Nanobody variants against a putative ubiquitin from flowering plants

Target, putative ubiquitin from Mesangiospermae: MMLIFIKTMESKVIPLRVKSSDTIDSVKEKIFDKEKYQVNDQRLIFSGKQLDDCQTIANYNIQEKSTIHLILRTIGD

Starting binder, a 122-residue nanobody (VHH): QVQLVESGGGLVQAGGSLRLSCAASGSIASLFGMGWYRQAPGKQRELVAVIVNGIYKDYADSVEGRSTISSDNAKNTVYLQLSSLKPEDTAVYYCNADKENEGEGDTLKEYWGQGTQVTVSS

Here is the predicted structure of the unmutated complex.
């Protein structure tokens, strides 16, 4: 388990524990469990790259205490 | 420079409780998060609990439901309340703090306390 930070557009920062083997989809489910943002509304960005649901934390070289940006789908965006 | 001073460790019987404290001092204005890690003999150090900006919290599965992390911003102190303690909770507990690197949004500086021993007897 490693600690990462999820930062929203409103500067809210959510701590989240993940395994390097977790898929991005499972990470979005963890965010839903904590904050109730629907998984289909979540876009995760790391180092300027949108993260693919089928890839793992390890695939993106995301490390302990990395910041991942969360963008929520809204009407008109 | 950030200094972290831990207190509250000790010997407790299984089923008991302890409250750990970590006071931060020095250049603390941009501290981002504080938390607790633990290391049992022969095991890797693991996250126990973290609090970000005094509000947002997460817990290791092994202590979820048995622990509460909180902060007192006026004293720059973070607390970890452990209850229903088990022998497997025996470890050195380390306070950890993260400070934002100046000018960089994706990197942090880490600071560690010296650790406090928690021993849970059966």
């Amino acid at each position: 388990m490693m600690l990462i930070f999820i930062k929203t557009m409103e500067s809210k920062v959510i701590p989240l524990r993940v395994k390097s083997s977790d898929t991005i989809d499972s990470v979005k489910e963890k965010i839903f469990d904590k904050e109730k943002y629907q998984v289909n509304d979540q876009r995760l960005i790391f180092s300027g790259k949108q993260l693919d649901d089928c890839q793992t934390i390890a695939n993106y070289n995301i490390q302990e205490k990395s910041t991942i940006h969360l963008i929520l789908r809204t009407i008109g965006d | 420079q950030v200094q972290l001073v831990e207190s509250g460790g000790g010997l407790v019987q299984a089923g008991g409780s302890l409250r750990l404290s970590c006071a931060a001092s020095g250049s603390i204005a941009s501290l981002f998060g504080m938390g607790w890690y633990r290391q049992a003999p022969g095991k890797q150090r693991e996250l126990v609990a973290v609090i970000v900006n005094g509000i947002y919290k997460d817990y290791a599965d092994s202590v979820e439901g048995r622990s509460t992390i909180s902060s007192d911003n006026a004293k720059n102190t973070v607390y970890l309340q452990l209850s229903s303690l088990k022998p497997e909770d025996t470890a050195v507990y380390y306070c950890n703090a993260d400070k934002e690197n100046e000018g960089e949004g994706d990197t942090l500086k880490e600071y560690w306390g010296q650790g406090t021993q928690v021993t849970v007897s059966s």

The site lay mostly on the target's strands, at L3, F5, K7, S11 to P15, R17, T67 and H69. It also took in K34 and E35 in a helix, and the loop residues F46, S47 and E64 to S66. Residues are numbered sequentially along each chain, not by an antibody scheme. Nothing was measured: every structure and every effect on binding came from a prediction model.

Each mutant carried one or two swaps in the binder and was compared with the template, meaning the best design up to that point. The first template was the starting nanobody, which the model could not place on the target with confidence.

Introduced into the template, K57P in CDR2 and G103F in CDR3 produced a loss in predicted binding. Neither template nor mutant had a reliable pose, so no contact could account for it. Proline restricts the backbone and phenylalanine is far bulkier than glycine, but whether either mattered here was unknown. The swaps were dropped.

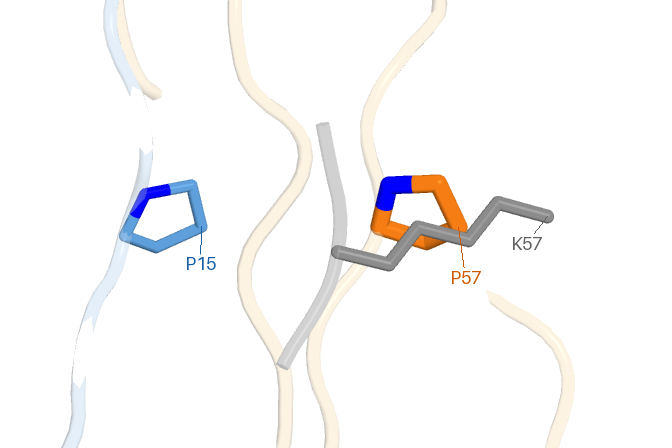
K57P near target P15, with the old side chain in gray, the new one in orange and target residues in blue. Each close-up shows one of several predicted models, with close polar atoms joined by dashes; some don't hold up in repeat predictions, and the text doesn't count them.

Edited by N96S and L108D, both in CDR3, the binder was predicted to bind less strongly. One swap shortened a polar side chain and the other put a charge in place of a hydrophobic one. The mutant's placement was uncertain, leaving no interface from which to read a cause, and it was set aside.

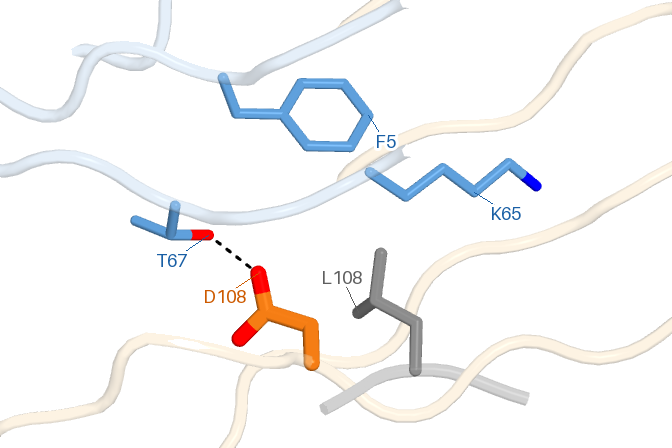
L108D with target F5, K65 and T67.

Once D98E and L108Q were in CDR3, predicted affinity was lower. This was another polar replacement at binder position 108, now paired with a longer acid at 98. Without a dependable pose, the loss could not be assigned to either, and the template stayed as it was.

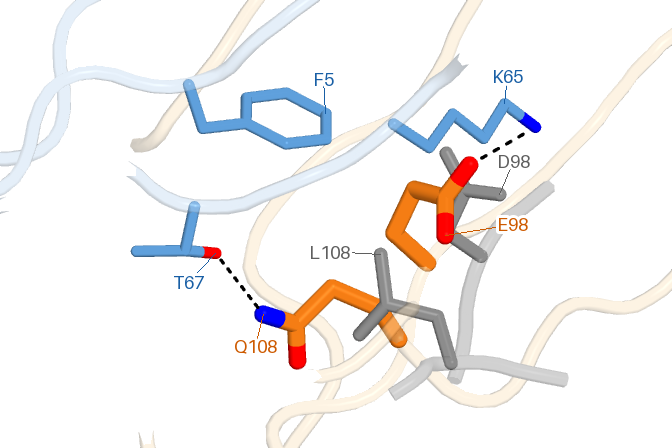
D98E and L108Q with target F5, K65 and T67.

With F32V in CDR1 and G105S in CDR3 adopted, the binder was modelled as binding more loosely. The pair removed an aromatic ring from one loop and added a small hydroxyl side chain to another. The model again settled on no binding mode, and the mutant was not kept.

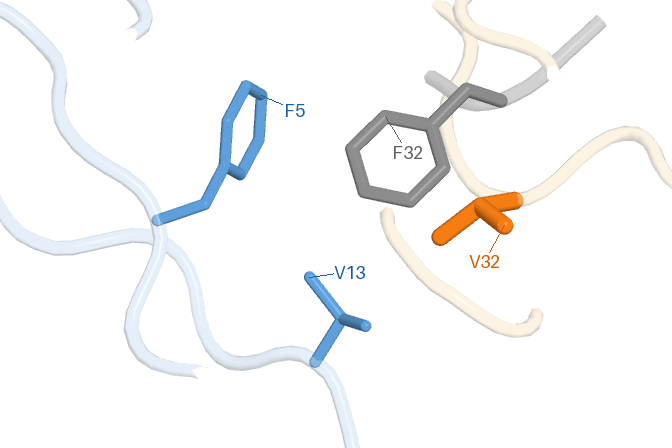
F32V with target F5 and V13.

On its own, G105S produced essentially no net change in predicted binding, and the template was retained. This suggested that F32V had caused the previous loss, although the inference was weak because none of these designs had a trustworthy pose.

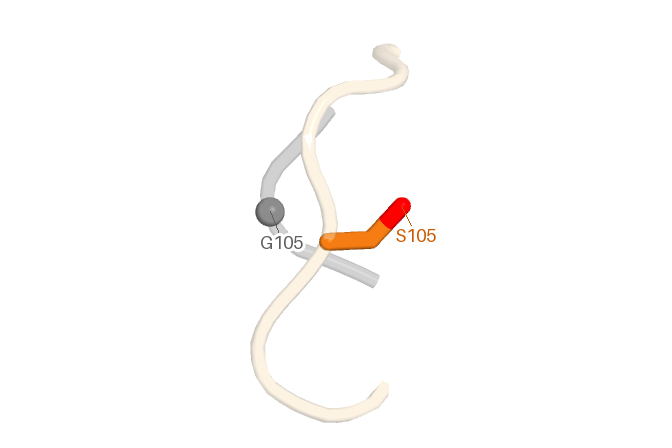
G105S, with no target residue close enough to be drawn.

Edited by D58V in CDR2 and L108V in CDR3, the binder was expected to bind far more strongly. A confident pose appeared for the first time, with binder V58 against target P15 and R17, and binder V108 against target F5 and K65. Valine plausibly suited both spots, since a compact nonpolar side chain can rest on a ring or along the carbon chain of arginine or lysine without the cost of burying a charge. The swaps were not tested separately, so they shared the credit, and this mutant became the template.

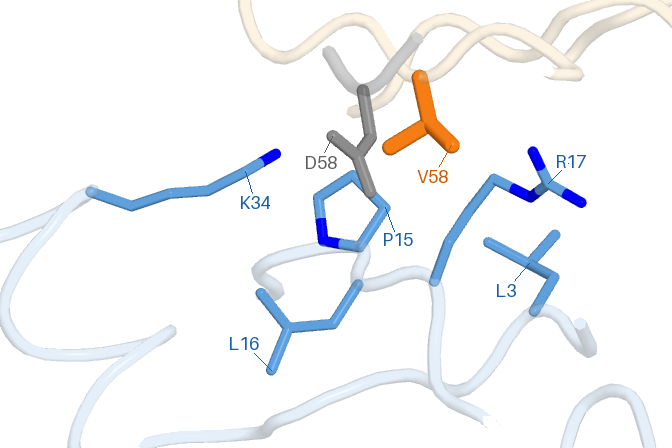
D58V with target L3, P15, L16, R17 and K34.

Once V52P in CDR2 and D98E in CDR3 were in the sequence, predicted affinity was much lower. In the template, binder V52 had rested on target V13 and P15, while binder D98 had touched target F5 and formed a salt bridge with K65. The mutant could no longer be placed reliably. Proline may have distorted CDR2 where it met the target strand, or the longer acid may have fitted poorly. Both swaps were discarded.

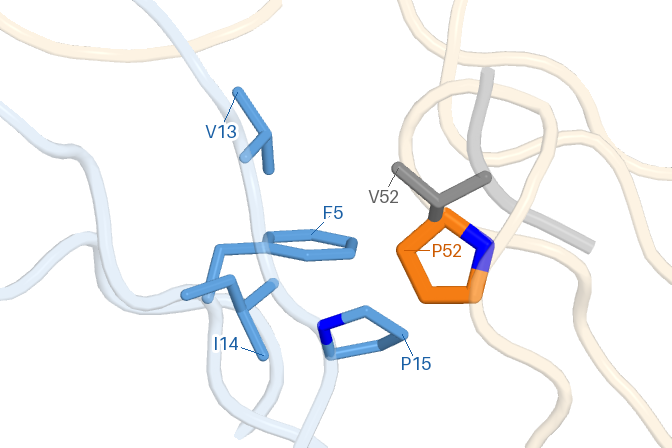
V52P, laid onto the earlier design's pose, with target F5, V13, I14 and P15.

With D98Q adopted, the binder was computed to bind more loosely. Binder Q98 still touched target F5 but lost the salt bridge and all packing with K65. Elsewhere, binder Y37 gained a hydrogen bond to target K65 and binder E100 reached target K7, evidently without making up the difference. The likely cost was losing hold of K65 from position 98, and the swap was not kept.

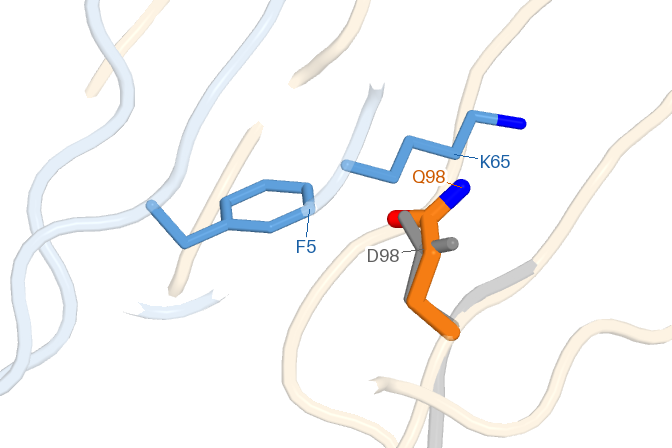
D98Q with target F5 and K65.

Introduced into the template, D98Y produced a gain in predicted binding. Tyrosine also gave up the salt bridge, but unlike glutamine it stayed against both target F5 and K65. Binder E100 came into contact with target K7, while the hydrogen bonds from binder Y37 to target E64 and binder N96 to target K65 were lost, as was the contact of binder V108 with K65. A broad ring covering the phenylalanine and the lysine's carbon chain apparently served better here than a charge. This mutant became the template.

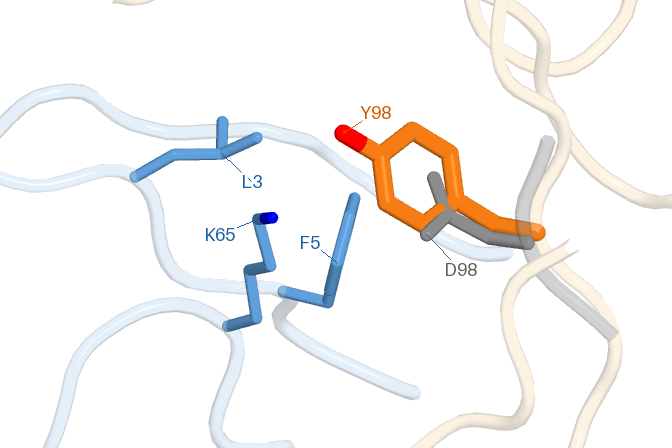
D98Y with target L3, F5 and K65.

Edited by Y56L in CDR2 and N96K in CDR3, the binder was predicted to bind far less strongly. Binder Y56 had lain across target K12, P15 and E35 and hydrogen-bonded to E35, whereas binder N96 had only grazed target K65. The mutant had no convincing pose. Leucine lacks tyrosine's reach and hydroxyl, and the new lysine could have been repelled by target K65, so either swap might have been responsible. Neither was carried forward.

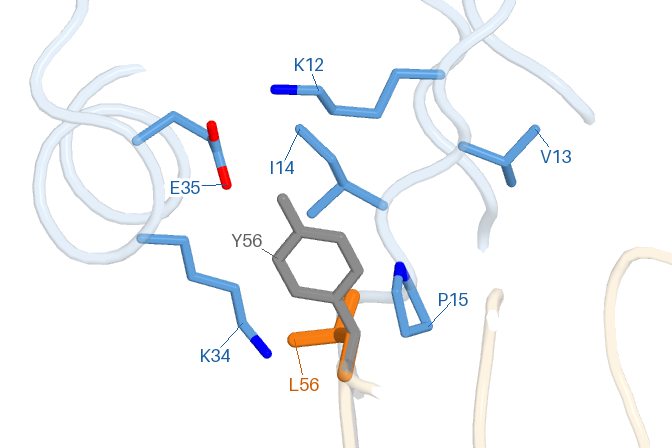
Y56L, laid onto the earlier design's pose, with target K12, V13, I14, P15, K34 and E35.

Once V52T in CDR2 and G105P in CDR3 were in the sequence, predicted affinity was much higher. Binder T52 kept valine's contacts with target V13 and P15, reached F5 and added a hydrogen bond to the V13 backbone. Threonine has nearly the shape of valine, with a hydroxyl that can pair with a strand's backbone. Binder P105 kept the backbone hydrogen bond that glycine had made to target H69, and may have stiffened the loop. Binder D61 also gained a salt bridge with target R17, while binder Y56 lost its hydrogen bond to target E35. The share of each swap was unresolved, and both went into the template.

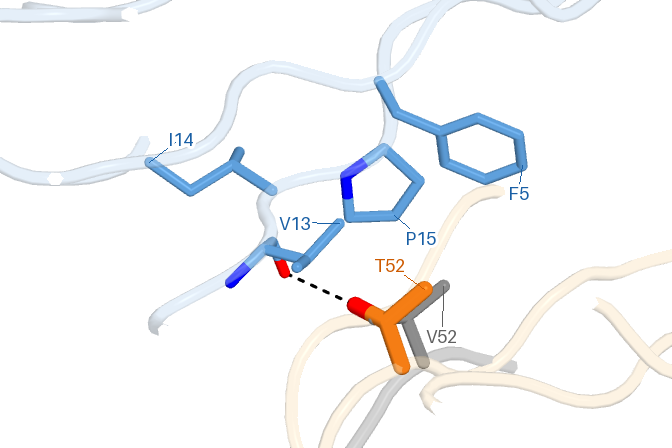
V52T with target F5, V13, I14 and P15.

With V58H in CDR2 and N96W in CDR3 adopted, the binder was modelled as binding much more loosely. Binder H58 met target P15 and R17 as valine had, and binder W96 spread over target L3, F5 and K65, where asparagine had hardly made contact. Binder L47 also reached target L3, and binder N53 bonded to the backbone of target S11. However, binder F32 came off target F5, and binder Y56 came off target P15 and E35. The bulkier side chains may have won new contacts by displacing more useful ones. The template was unchanged.

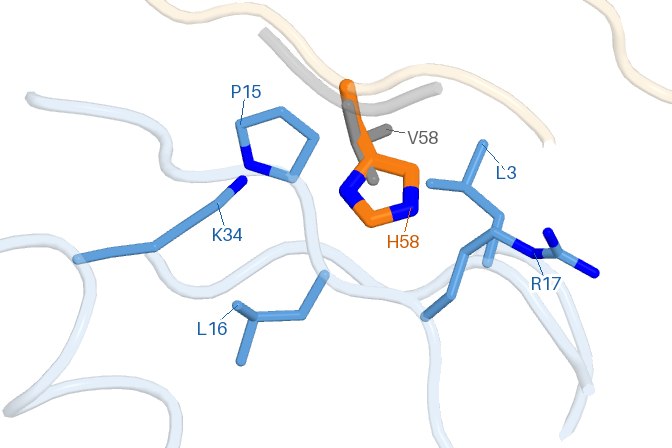
V58H with target L3, P15, L16, R17 and K34.

Introduced into the template, N53M in CDR2 and D106T in CDR3 left predicted binding about the same. Binder M53 traded a hydrogen bond to the target V13 backbone for nonpolar contact with that residue. Binder T106 lost aspartate's hydrogen bonding to target S47 but kept the contact with F46 and the backbone pairing with T67. In CDR2, Y56 reached target I14 and the Y59 backbone bonded to target R17, while T52 stopped packing against target V13. Gains and losses may have cancelled, and the mutant was not taken up.

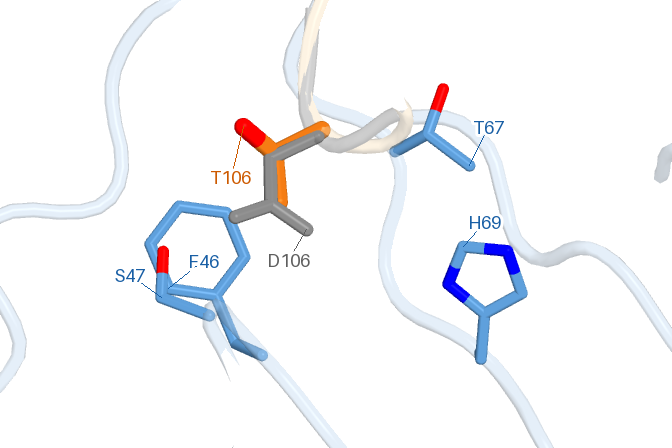
D106T with target F46, S47, T67 and H69.

Edited by T52M and P105G, the binder was expected to bind far less strongly. Binder M52 still covered target F5, V13 and P15 but could not make threonine's hydrogen bond to the V13 backbone. Binder G105 retained the backbone bond to target H69, presumably in a more flexible loop. The result supported the pairing of T52 and P105, though it again did not separate them. Both stayed in the template.

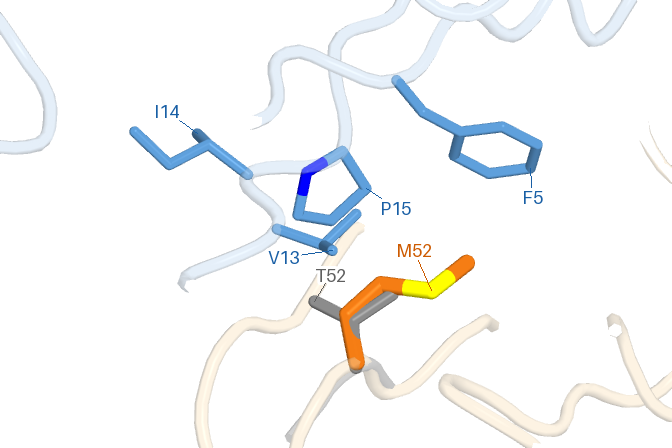
T52M with target F5, V13, I14 and P15.

Once N53R and Y98F were in the sequence, predicted affinity was lower. Binder R53 leaned on target V13 without bonding to its backbone, and binder F98 kept target F5 but lost K65. Binder F32 shifted from target F5 to K7, and binder Y56 gained target V13 and I14, while binder L47 and V50 lost target R17 and L3, respectively. The loss of K65 echoed D98Q and hinted that tyrosine's hydroxyl mattered, but an arginine close to target K12 could also have been unfavorable. The pair was dropped.

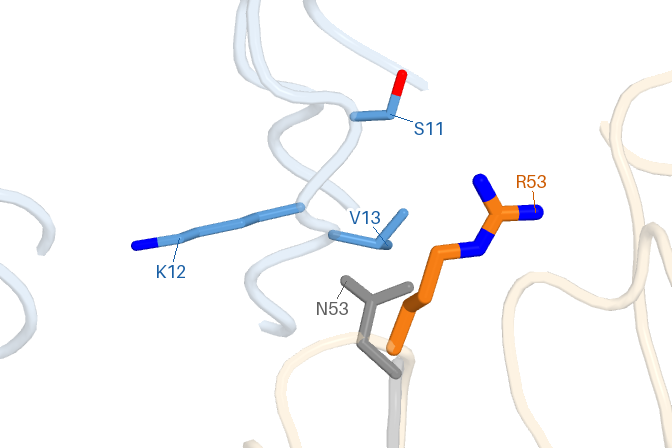
N53R with target S11, K12 and V13.

With F32L and D106T adopted, the binder was computed to bind about as before. Binder F32 had rested on target F5 and V13, whereas leucine only brushed V13. Binder T106 again held target F46 and T67 while losing the hydrogen bonding to S47. Binder Y98 gained contact with target L3, and binder E100 lost target K7. The ring at 32 and the bonds to S47 therefore seemed dispensable in this setting, but the mutant offered no advantage and the template stood.

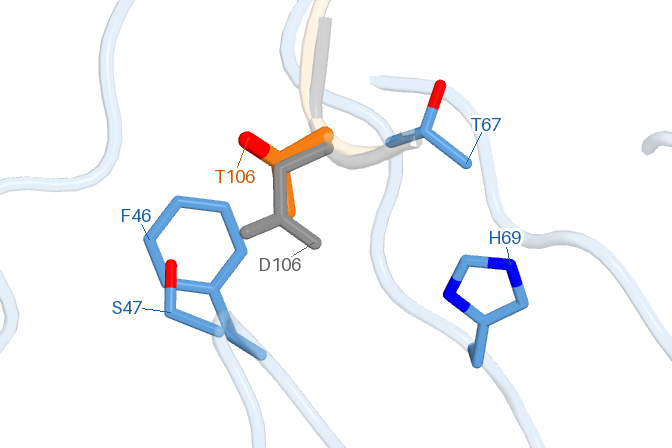
D106T with target F46, S47, T67 and H69.

Introduced into the template, Y59A in CDR2 and V108P in CDR3 produced little net change in predicted binding. Binder position 59 was only marginally in touch with target R17 as either tyrosine or alanine, and proline sat against target F5 as valine had. The salt bridge from binder D61 to target R17 disappeared with no evident penalty, suggesting that it was not essential. The swaps were not kept.

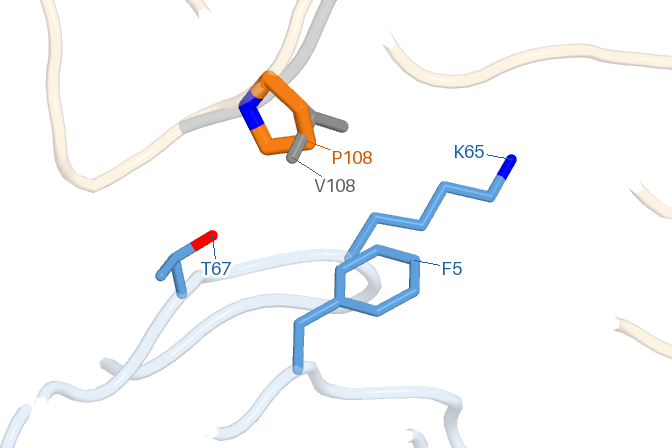
V108P with target F5, K65 and T67.

The best design overall carried V52T, D58V, D98Y, G105P and L108V. It had a confidently modelled interface and was predicted to bind far better than the starting nanobody.

Final binder: QVQLVESGGGLVQAGGSLRLSCAASGSIASLFGMGWYRQAPGKQRELVAVITNGIYKVYADSVEGRSTISSDNAKNTVYLQLSSLKPEDTAVYYCNAYKENEGEPDTVKEYWGQGTQVTVSS

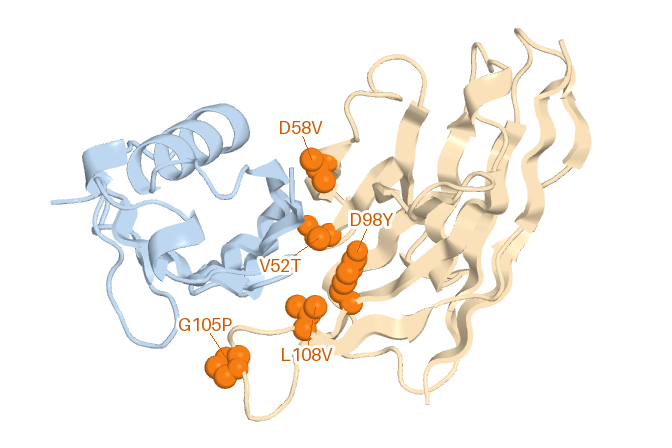
The whole final complex, with the target in pale blue, the binder in pale orange and the side chains that differ from the start as orange spheres.

Overall, the predictions favored a binder that covered the target's nonpolar strand residues F5, V13 and P15 and hydrogen-bonded to the nearby backbone. In CDR2, that meant threonine at 52 and asparagine at 53 along target V13, tyrosine at 56 across target K12, P15 and E35, and a compact valine at 58 against target P15 and R17. In CDR3, it meant tyrosine at 98 spanning target F5 and K65, a small nonpolar residue at 108 against F5, proline at 105 beside target H69, and backbone pairing from 106 to target T67. Binder D61, E100 and E110 added salt bridges to target R17, K7 and K65, respectively. The clearest single-swap evidence was at binder position 98, where tyrosine was favored over aspartate and glutamine was disfavored; most other preferences rested on paired swaps.

The predictions tolerated L32, M53, A59, T106 and P108 in the binder, in the combinations tried. They argued against losing contact with target K65 from position 98 and, less certainly, against proline or methionine at 52, arginine at 53, leucine at 56, histidine at 58, lysine or tryptophan at 96, a return to glycine at 105, and polar side chains at 108.